Researcher: The target is 2-oxo-4-hydroxy-4-carboxy-5-ureidoimidazoline decarboxylase from Alphaproteobacteria.

Target sequence: MMRKINQIEKSKFITIFNNIFENSSWIAEELYYLKPFENFDDLKSKMLSVFENTNYENQLKVIKNHPDLANKTKISNLSKESLNEQKKSQLDQCTDEEYKEFHHLNDKYKEKFGFPFILAVSGKSKIEILDIFRSRYLSDLNDELNQAKKQVLKIAELRLNEIKENY

Starting minibinder: MSPEELRERLKAEVRERRRRIRISIYNEAMAAEKDRDDFRRAGDPEGAARQQRRLERLKRLMARAKAEHDRALAALD

Backbone model:
């Protein structure tokens, strides 16, 4: 597996890794220049470090690229990765009441914090997601910014693990 | 009623109480934020500080409610 990834030319490499961080192909480009990778854990660690070590403005841009959870009118516009993740938690199968509740929470959260709510939803029910959403709404801005960064990294790690299974 | 059916019924009651309490705390926090912002716009810093302290209490209450409900569900396993 690593031999193939270390030999892939730049444009194809970026295509494979460009949605690990939402609409942030520049992270995949920086990762390309950190070749060769010793193993997949080395690749994963290096990619997460690109996000962790970049400046605040770039981190915020990555955070702002994330789609809202359970956005009924935008669900067809999600990346393949985002759509699959939300389907696993049945966020494409909300009742009208549940969609209204997510819409309210998404709007209030963005109004308060200035960025979308980010949560790695894998393994969580709609009820659990709503509970977490309400709880995190009460966080201070700095605490919530740190949590958003942690969730971006968690989502990226989960997406990298799925690429590992395909290669 | 079997022991397993009783256990699942008790878990469902804990989950429903958890949901109601957390929604109530969230709604109260939203009201406190609105009141704080209203006091700030009116030039009343003492009123705003009162609402900010209320928000800090509600944040702690939410954390305690989560911990209490997680323990209650675990005790039924």
């Amino acid at each position: 597996m690593m031999r193939k990834i270390n030999q892939i030319e730049k444009s194809k490499f970026i295509t494979i890794f460009n949605n690990i961080f939402e609409n942030s192909s520049w992270i995949a480009e920086e990762l390309y220049y950190l070749k060769p990778f010793e193993n997949f854990d080395d690749l994963k660690s290096k990619m997460l470090s690109v996000f962790e070590n970049t400046n605040y403005e770039n981190q915020l841009k990555v955070i702002k690229n994330h789609p809202d959870l359970a956005n009924k009118t935008k669900i067809s516009n999600l990346s393949k990765e985002s759509l699959n993740e939300q389907k696993k938690s049945q966020l494409d199968q909300c009742t009208d009441e549940e969609y209204k509740e997510f819409h309210h929470l998404n709007d209030k959260y963005k109004e308060k914090f200035g960025f979308p709510f980010i949560l790695a939803v894998s393994g969580k029910s709609k009820i659990e997601i709503l509970d977490i959403f309400r709880s995190r709404y009460l966080s201070d801005l700095n605490d919530e910014l740190n949590q958003a960064k942690k969730q971006v990294l968690k989502i990226a790690e989960l997406r990298l693990n799925e690429i590992k299974e395909n290669y | 009623m079997s022991p397993e059916e009783l256990r699942e019924r008790l878990k469902a009651e804990v989950r429903e109480r958890r949901r109601r309490i957390r929604i109530s705390i969230y709604n109260e926090a939203m009201a406190a934020e609105k009141d704080r912002d209203d006091f700030r716009r009116a030039g009343d810093p003492e009123g705003a500080a009162r609402q900010q302290r209320r928000l800090e209490r509600l944040k702690r209450l939410m954390a305690r409610a989560k911990a209490e409900h997680d323990r209650a569900l675990a005790a039924l396993d």

Modeller: Every structure and outcome here reflects a computed prediction of the interface rather than a laboratory measurement.

Researcher: Met30, on the binder's first helix, rests against target His104 and Lys108. Does Met30His push predicted affinity up or down?

Modeller: Neither, it seems, so the start remains the working design. Histidine keeps the Lys108 contact and loses His104, which suggests that touching His104 from here is dispensable.

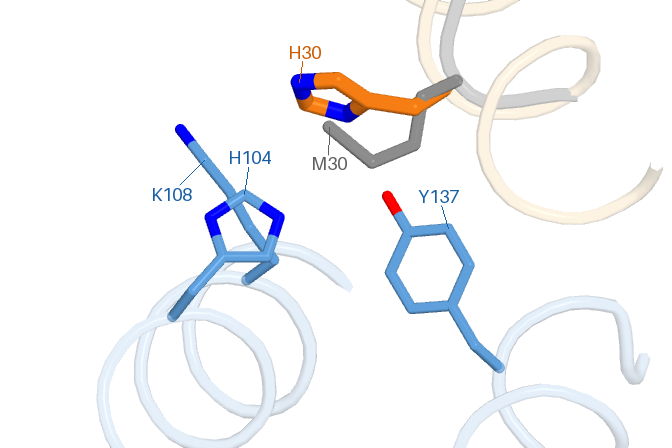
Met30His, with the old side chain in gray, the new in orange, and target His104, Lys108 and Tyr137 in blue. These views use one predicted model apiece and draw its polar contacts as dashes; a bond that most other predictions lack is treated as absent in the text.

Researcher: Binder Arg22, also on the first helix, forms a salt bridge with target Asp131. Is modelled complex formation favoured or disfavoured by Arg22Ala?

Modeller: Strongly favoured, and Ala22 enters the working design. Alanine only grazes target Asp131 and Arg134, while binder Arg18 settles against Asp131. A long, positive side chain near Arg134 may cost more than its salt bridge repays.

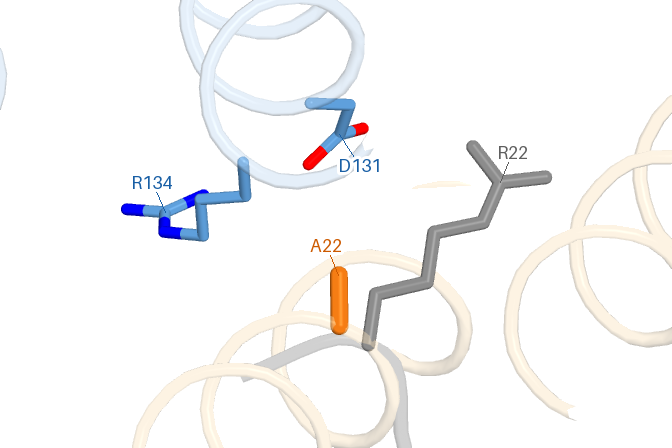
Arg22Ala beside target Asp131 and Arg134.

Researcher: Binder Tyr26 hydrogen-bonds to target His104 and nestles among His104, Leu105, Arg134 and Tyr137. Would Tyr26Lys be a predicted upgrade for binding?

Modeller: No, a large downgrade, with no reliable placement of the binder. A flexible, charged lysine probably cannot replace the broad ring and its hydroxyl.

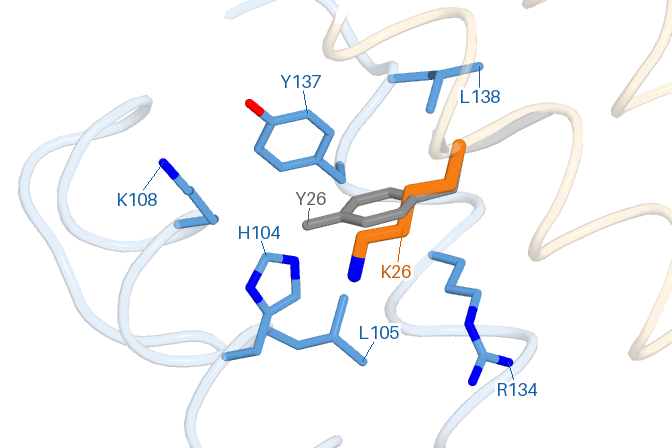
Tyr26Lys laid onto the earlier design's pose, with target His104, Leu105, Arg134 and Tyr137.

Researcher: Binder Ile23 leans on target Arg134. True or false: Ile23Tyr boosts predicted affinity.

Modeller: False; it goes down. Tyrosine still meets Arg134, but binder Arg18 loses its packing against target Asp131. The larger ring may disturb how the first helix sits.

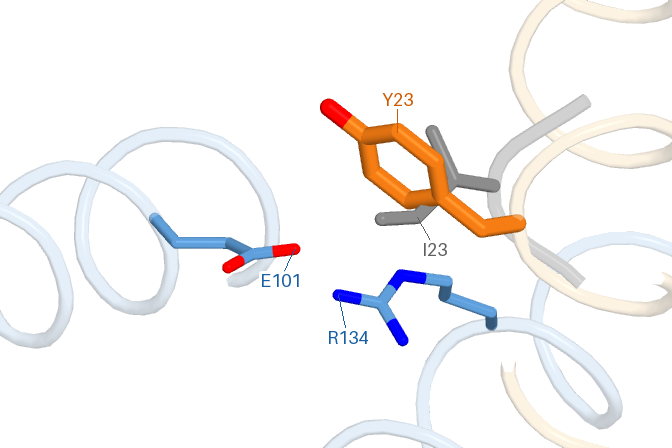
Ile23Tyr with target Glu101 and Arg134.

Researcher: Binder Arg18 lies against target Asp131. Does Arg18Tyr tighten or loosen the modelled complex?

Modeller: Neither appreciably, so Arg18 stays. Tyrosine also lies against Asp131, though binder Met30 slips off target His104. Positive charge seems optional here.

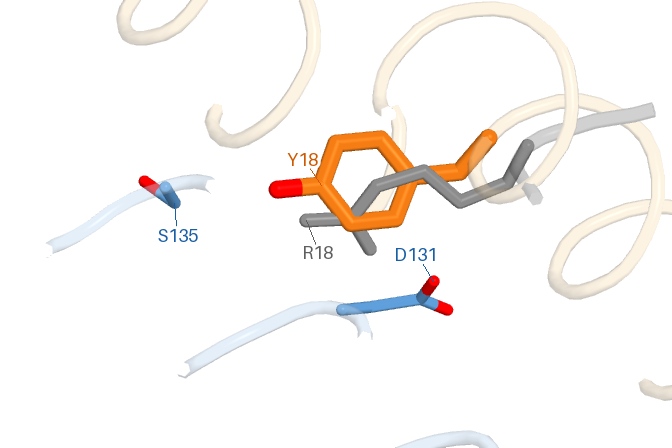
Arg18Tyr near target Asp131 and Ser135.

Researcher: Binder Glu33 touches target Lys112 and Tyr137, with a salt bridge to the former and a hydrogen bond to the latter. Which way does Glu33Ala move expected affinity?

Modeller: Sharply down, and the variant has no dependable bound arrangement. Alanine is presumably too short to reach either partner.

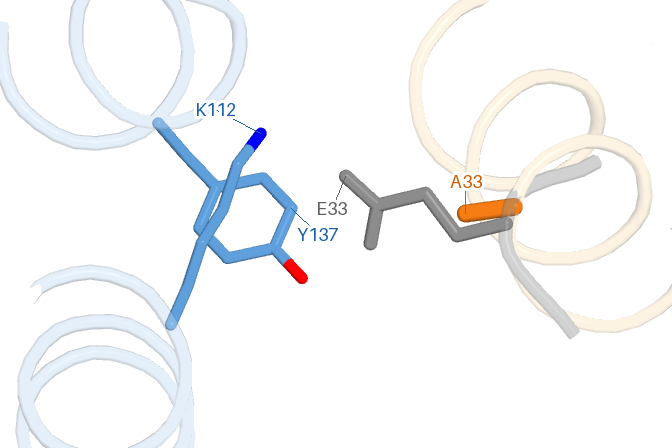
Glu33Ala laid onto the earlier design's pose, with target Lys112 and Tyr137.

Researcher: Leu58, on the binder's second helix, just brushes target Leu138. Does Leu58Tyr favour or disfavour predicted complex formation?

Modeller: Neither, so Leu58 stays. Tyrosine is similarly peripheral, which may explain the tolerance. Elsewhere, binder Arg18 gains a salt bridge to target Asp131, binder Lys59 loses one to target Asp143, and binder Ala29 leaves Leu138.

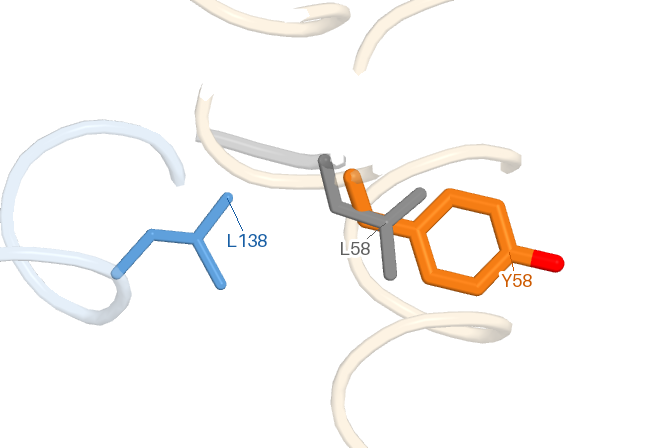
Leu58Tyr beside target Leu138.

Researcher: Met62, on the same helix, covers target Arg134, Ser135 and Leu138. Suppose someone swaps in Met62Lys. Is that an upgrade for computed binding?

Modeller: No, a large downgrade. Lysine keeps Leu138 and hydrogen-bonds to the Ser135 backbone, but leaves Arg134, perhaps repelled by its like charge. Binder Arg18 also loses its packing against target Asp131, and binder Lys59 its bridge to target Asp143.

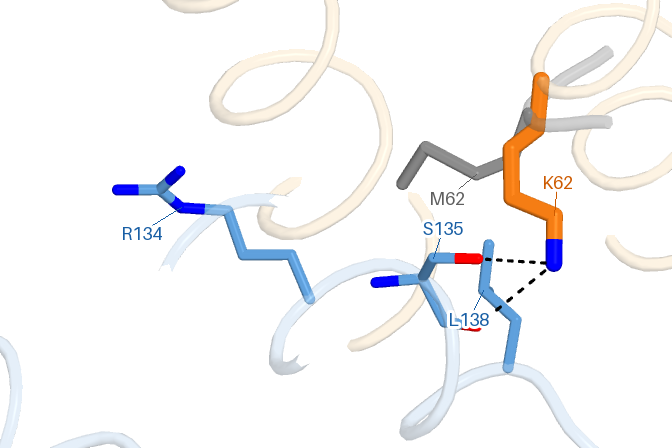
Met62Lys with target Arg134, Ser135 and Leu138.

Researcher: Binder Met30 still contacts target His104 and Lys108. True or false: Met30Val raises predicted affinity.

Modeller: True, and Val30 joins Ala22 in the working design. Valine keeps Lys108 and trades His104 for target Tyr137. Its compact, branched, nonpolar shape likely fits well beside that aromatic ring.

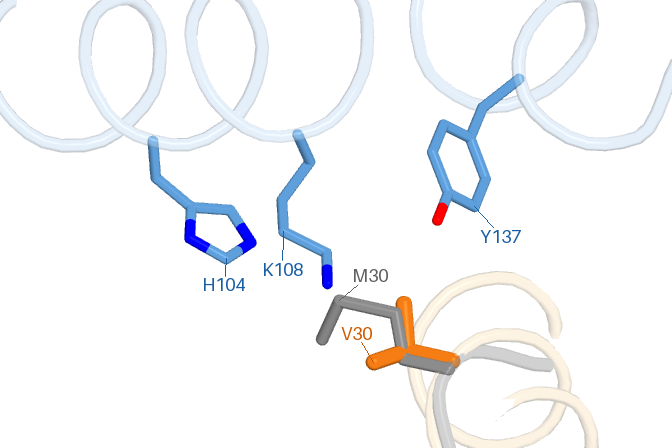
Met30Val among target His104, Lys108 and Tyr137.

Researcher: Binder Ala22 scarcely reaches target Asp131 and Arg134. In the model, does Ala22Lys tighten or loosen the complex?

Modeller: It loosens it. Lysine reaches Asp131 and hydrogen-bonds to target Ser135, but binder Met62 loses Arg134. As with arginine, length and positive charge appear unwelcome here despite the added contacts.

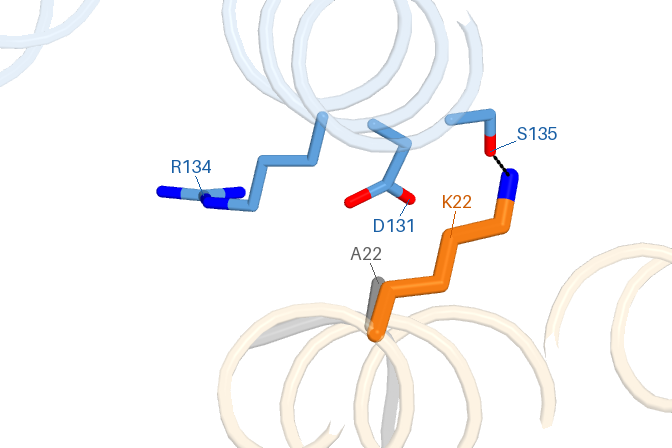
Ala22Lys with target Asp131, Arg134 and Ser135.

Researcher: Binder Glu33 pairs with target Lys112 and Tyr137. I'd welcome your opinion on whether Glu33Arg pushes predicted affinity up or down.

Modeller: Neither direction, it seems, so Glu33 stays. Arginine lies along Lys112 despite their like charges, without the salt bridge or the Tyr137 contacts. The contacts don't explain why this costs so little.

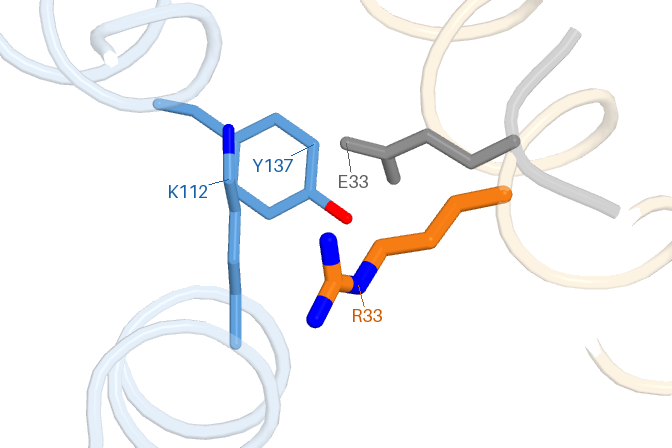
Glu33Arg beside target Lys112 and Tyr137.

Researcher: Is modelled complex formation favoured or disfavoured by Glu33Tyr, replacing that same bridging glutamate?

Modeller: Neither, and the working design is unchanged. Tyrosine touches target Lys112 and Tyr137 and hydrogen-bonds to Lys112 and the target's Leu138 backbone. Taken with alanine and arginine, this suggests that reaching Lys112 matters more than charge.

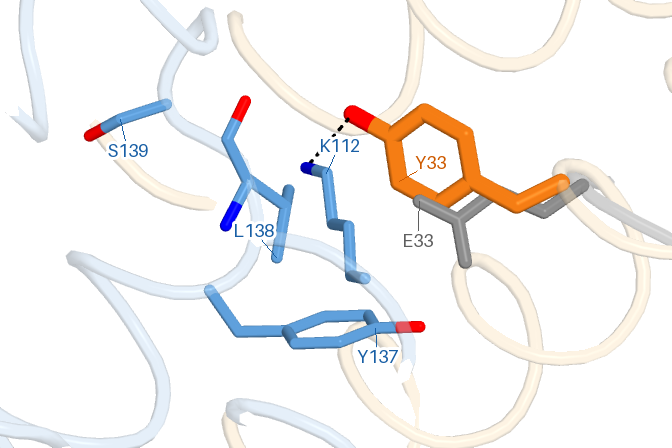
Glu33Tyr with target Lys112, Tyr137, Leu138 and Ser139.

Researcher: Lys59, on the binder's second helix, rests on target Leu138 and bridges to target Asp143. Would Lys59Thr be an upgrade for predicted binding?

Modeller: No, a large downgrade. Threonine loses the salt bridge and hardly reaches Leu138. Lysine probably suits this spot by combining a long hydrocarbon stem with a positive tip near acidic residues.

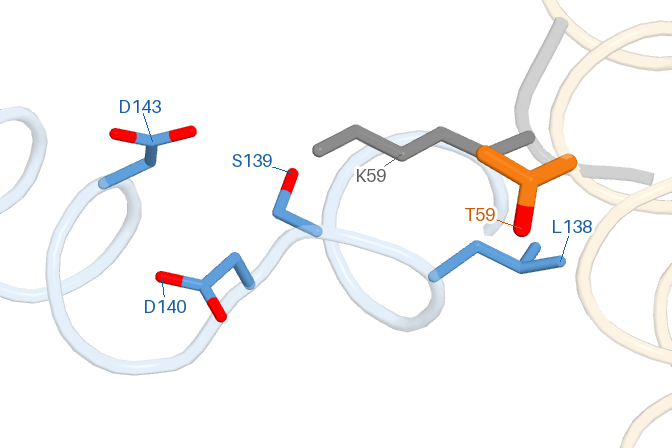
Lys59Thr near target Leu138, Asp140 and Asp143.

Researcher: Binder Val30 sits against target Lys108 and Tyr137. True or false: Val30Phe boosts computed affinity.

Modeller: False; it falls steeply. Phenylalanine keeps both and adds target His104, but binder Tyr26 loses His104 and Tyr137, hydrogen-bonding to target Glu101 instead. The new ring seems to crowd Tyr26 out of place, and contacts gained by binder Arg18 and Ala22 do not compensate.

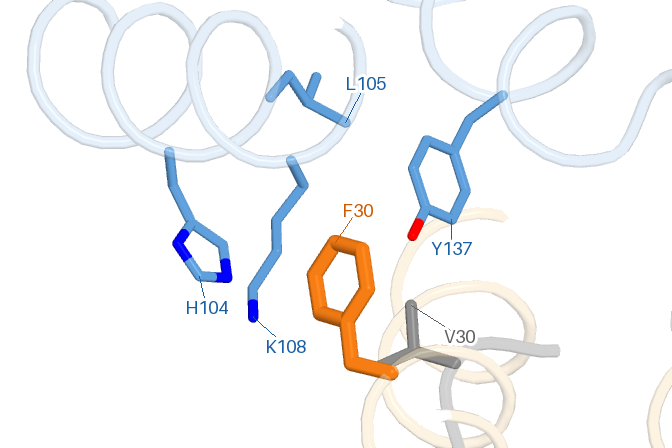
Val30Phe among target His104, Leu105, Lys108 and Tyr137.

Researcher: Binder Met62 spans target Arg134, Ser135 and Leu138. Does Met62Gln tighten or loosen the modelled complex?

Modeller: It loosens it. Glutamine retains only Ser135, while binder Arg18 swaps packing against target Asp131 for a hydrogen bond to Ser135. Although similar in length, a polar amide probably covers this patch less well than methionine.

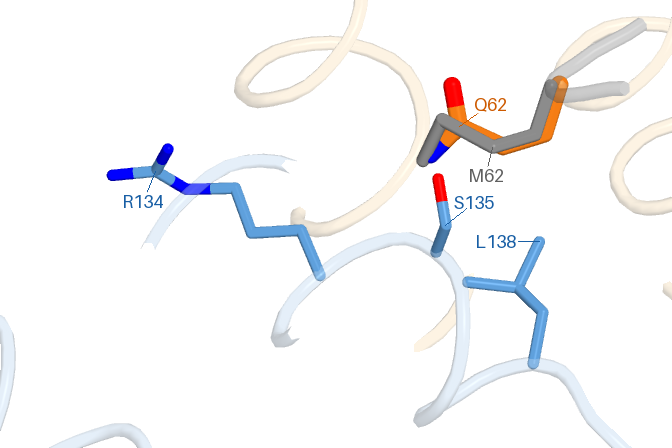
Met62Gln with target Arg134, Ser135 and Leu138.

Researcher: And does Met62Thr, starting from those same methionine contacts, send expected affinity up or down?

Modeller: Down. Threonine likewise touches only target Ser135, and is likely too short and polar to span the patch. Binder Glu33 loses its packing against target Lys112, and new contacts from binder Arg15, Arg19 and Ile25 do not rescue the variant.

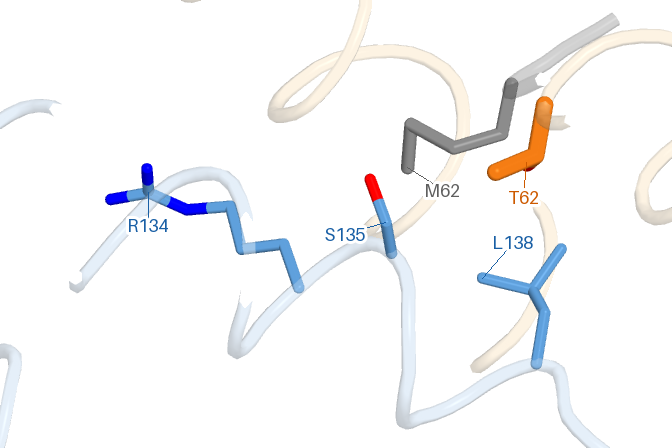
Met62Thr with target Arg134, Ser135 and Leu138.

Researcher: Back at binder Lys59, with its target partners Leu138 and Asp143, does Lys59Tyr favour or disfavour predicted complex formation?

Modeller: It strongly disfavours it. Tyrosine touches target Leu138 and Ser139 and hydrogen-bonds to target Lys112, but the salt bridge goes, and binder Arg18, Val30 and Glu33 all lose some packing. Both the missing charge and the ring's bulk may contribute.

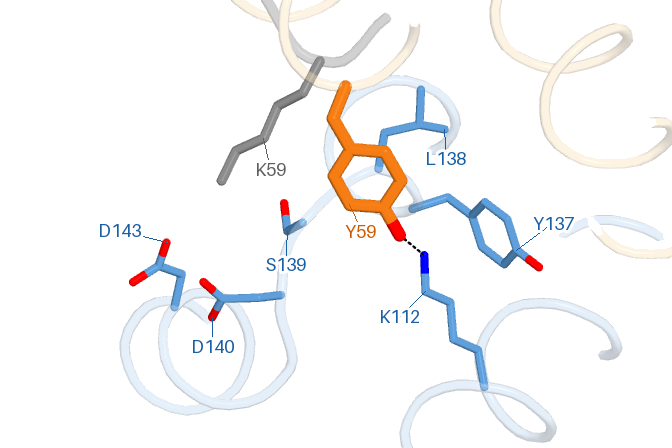
Lys59Tyr near target Lys112, Leu138, Ser139 and Asp143.

Researcher: Binder Ala22 makes only glancing contact with target Asp131 and Arg134. Suppose someone swaps in Ala22Ser. Is that an upgrade for modelled binding?

Modeller: Yes, an upgrade, and Ser22 enters the working design. Serine hydrogen-bonds to both residues. Its hydroxyl can donate and accept, so it plausibly suits this acidic and basic pair while adding little bulk.

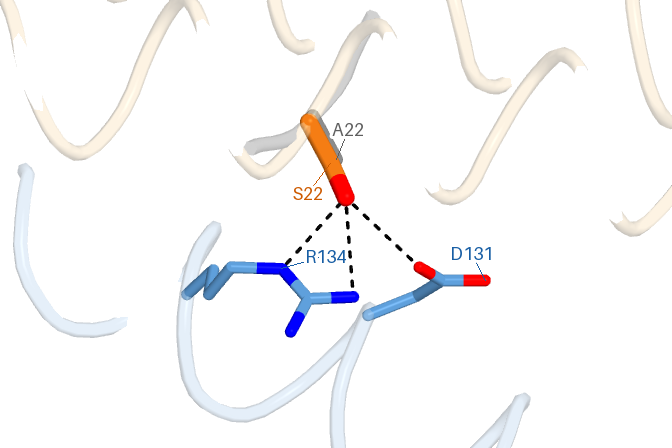
Ala22Ser beside target Asp131 and Arg134.

Researcher: Which design comes out best overall?

Modeller: The one carrying Arg22Ser+Met30Val, which is predicted to bind far better than the start.

Its sequence: MSPEELRERLKAEVRERRRRISISIYNEAVAAEKDRDDFRRAGDPEGAARQQRRLERLKRLMARAKAEHDRALAALD

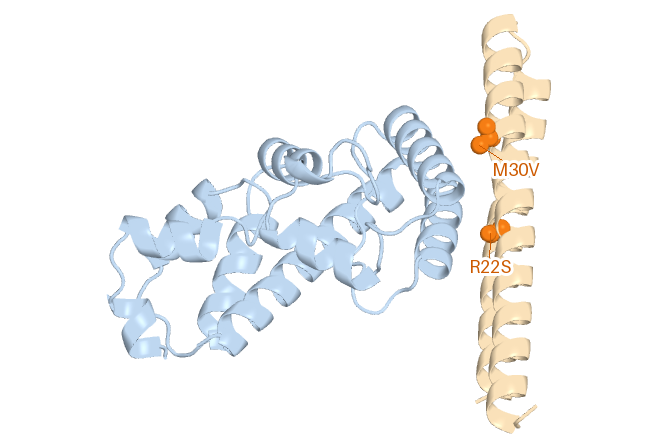
The whole final complex, with the target pale blue, the binder pale orange, and the Arg22Ser+Met30Val side chains as orange spheres.

Researcher: What does this target want from a binder?

Modeller: On the binder's first helix, the predictions favour Tyr26 seated among target His104, Leu105, Arg134 and Tyr137, with modestly sized neighbours. Position 22 does best with a small hydrogen-bonding serine, position 30 with a compact valine, and position 23 with isoleucine rather than tyrosine. Position 33 appears to need enough length to reach target Lys112, whatever its charge.

On the second helix, they favour nonpolar Met62 across target Arg134, Ser135 and Leu138, and Lys59 against Leu138. That lysine's salt bridge is absent from the final model, so its reach may matter as much as its charge. Binder positions 18 and 58 accept tyrosine without benefit.

The predictions argue against long positive side chains at 22, lysine at 26, phenylalanine at 30, alanine at 33, threonine or tyrosine at 59, and polar or charged replacements at 62.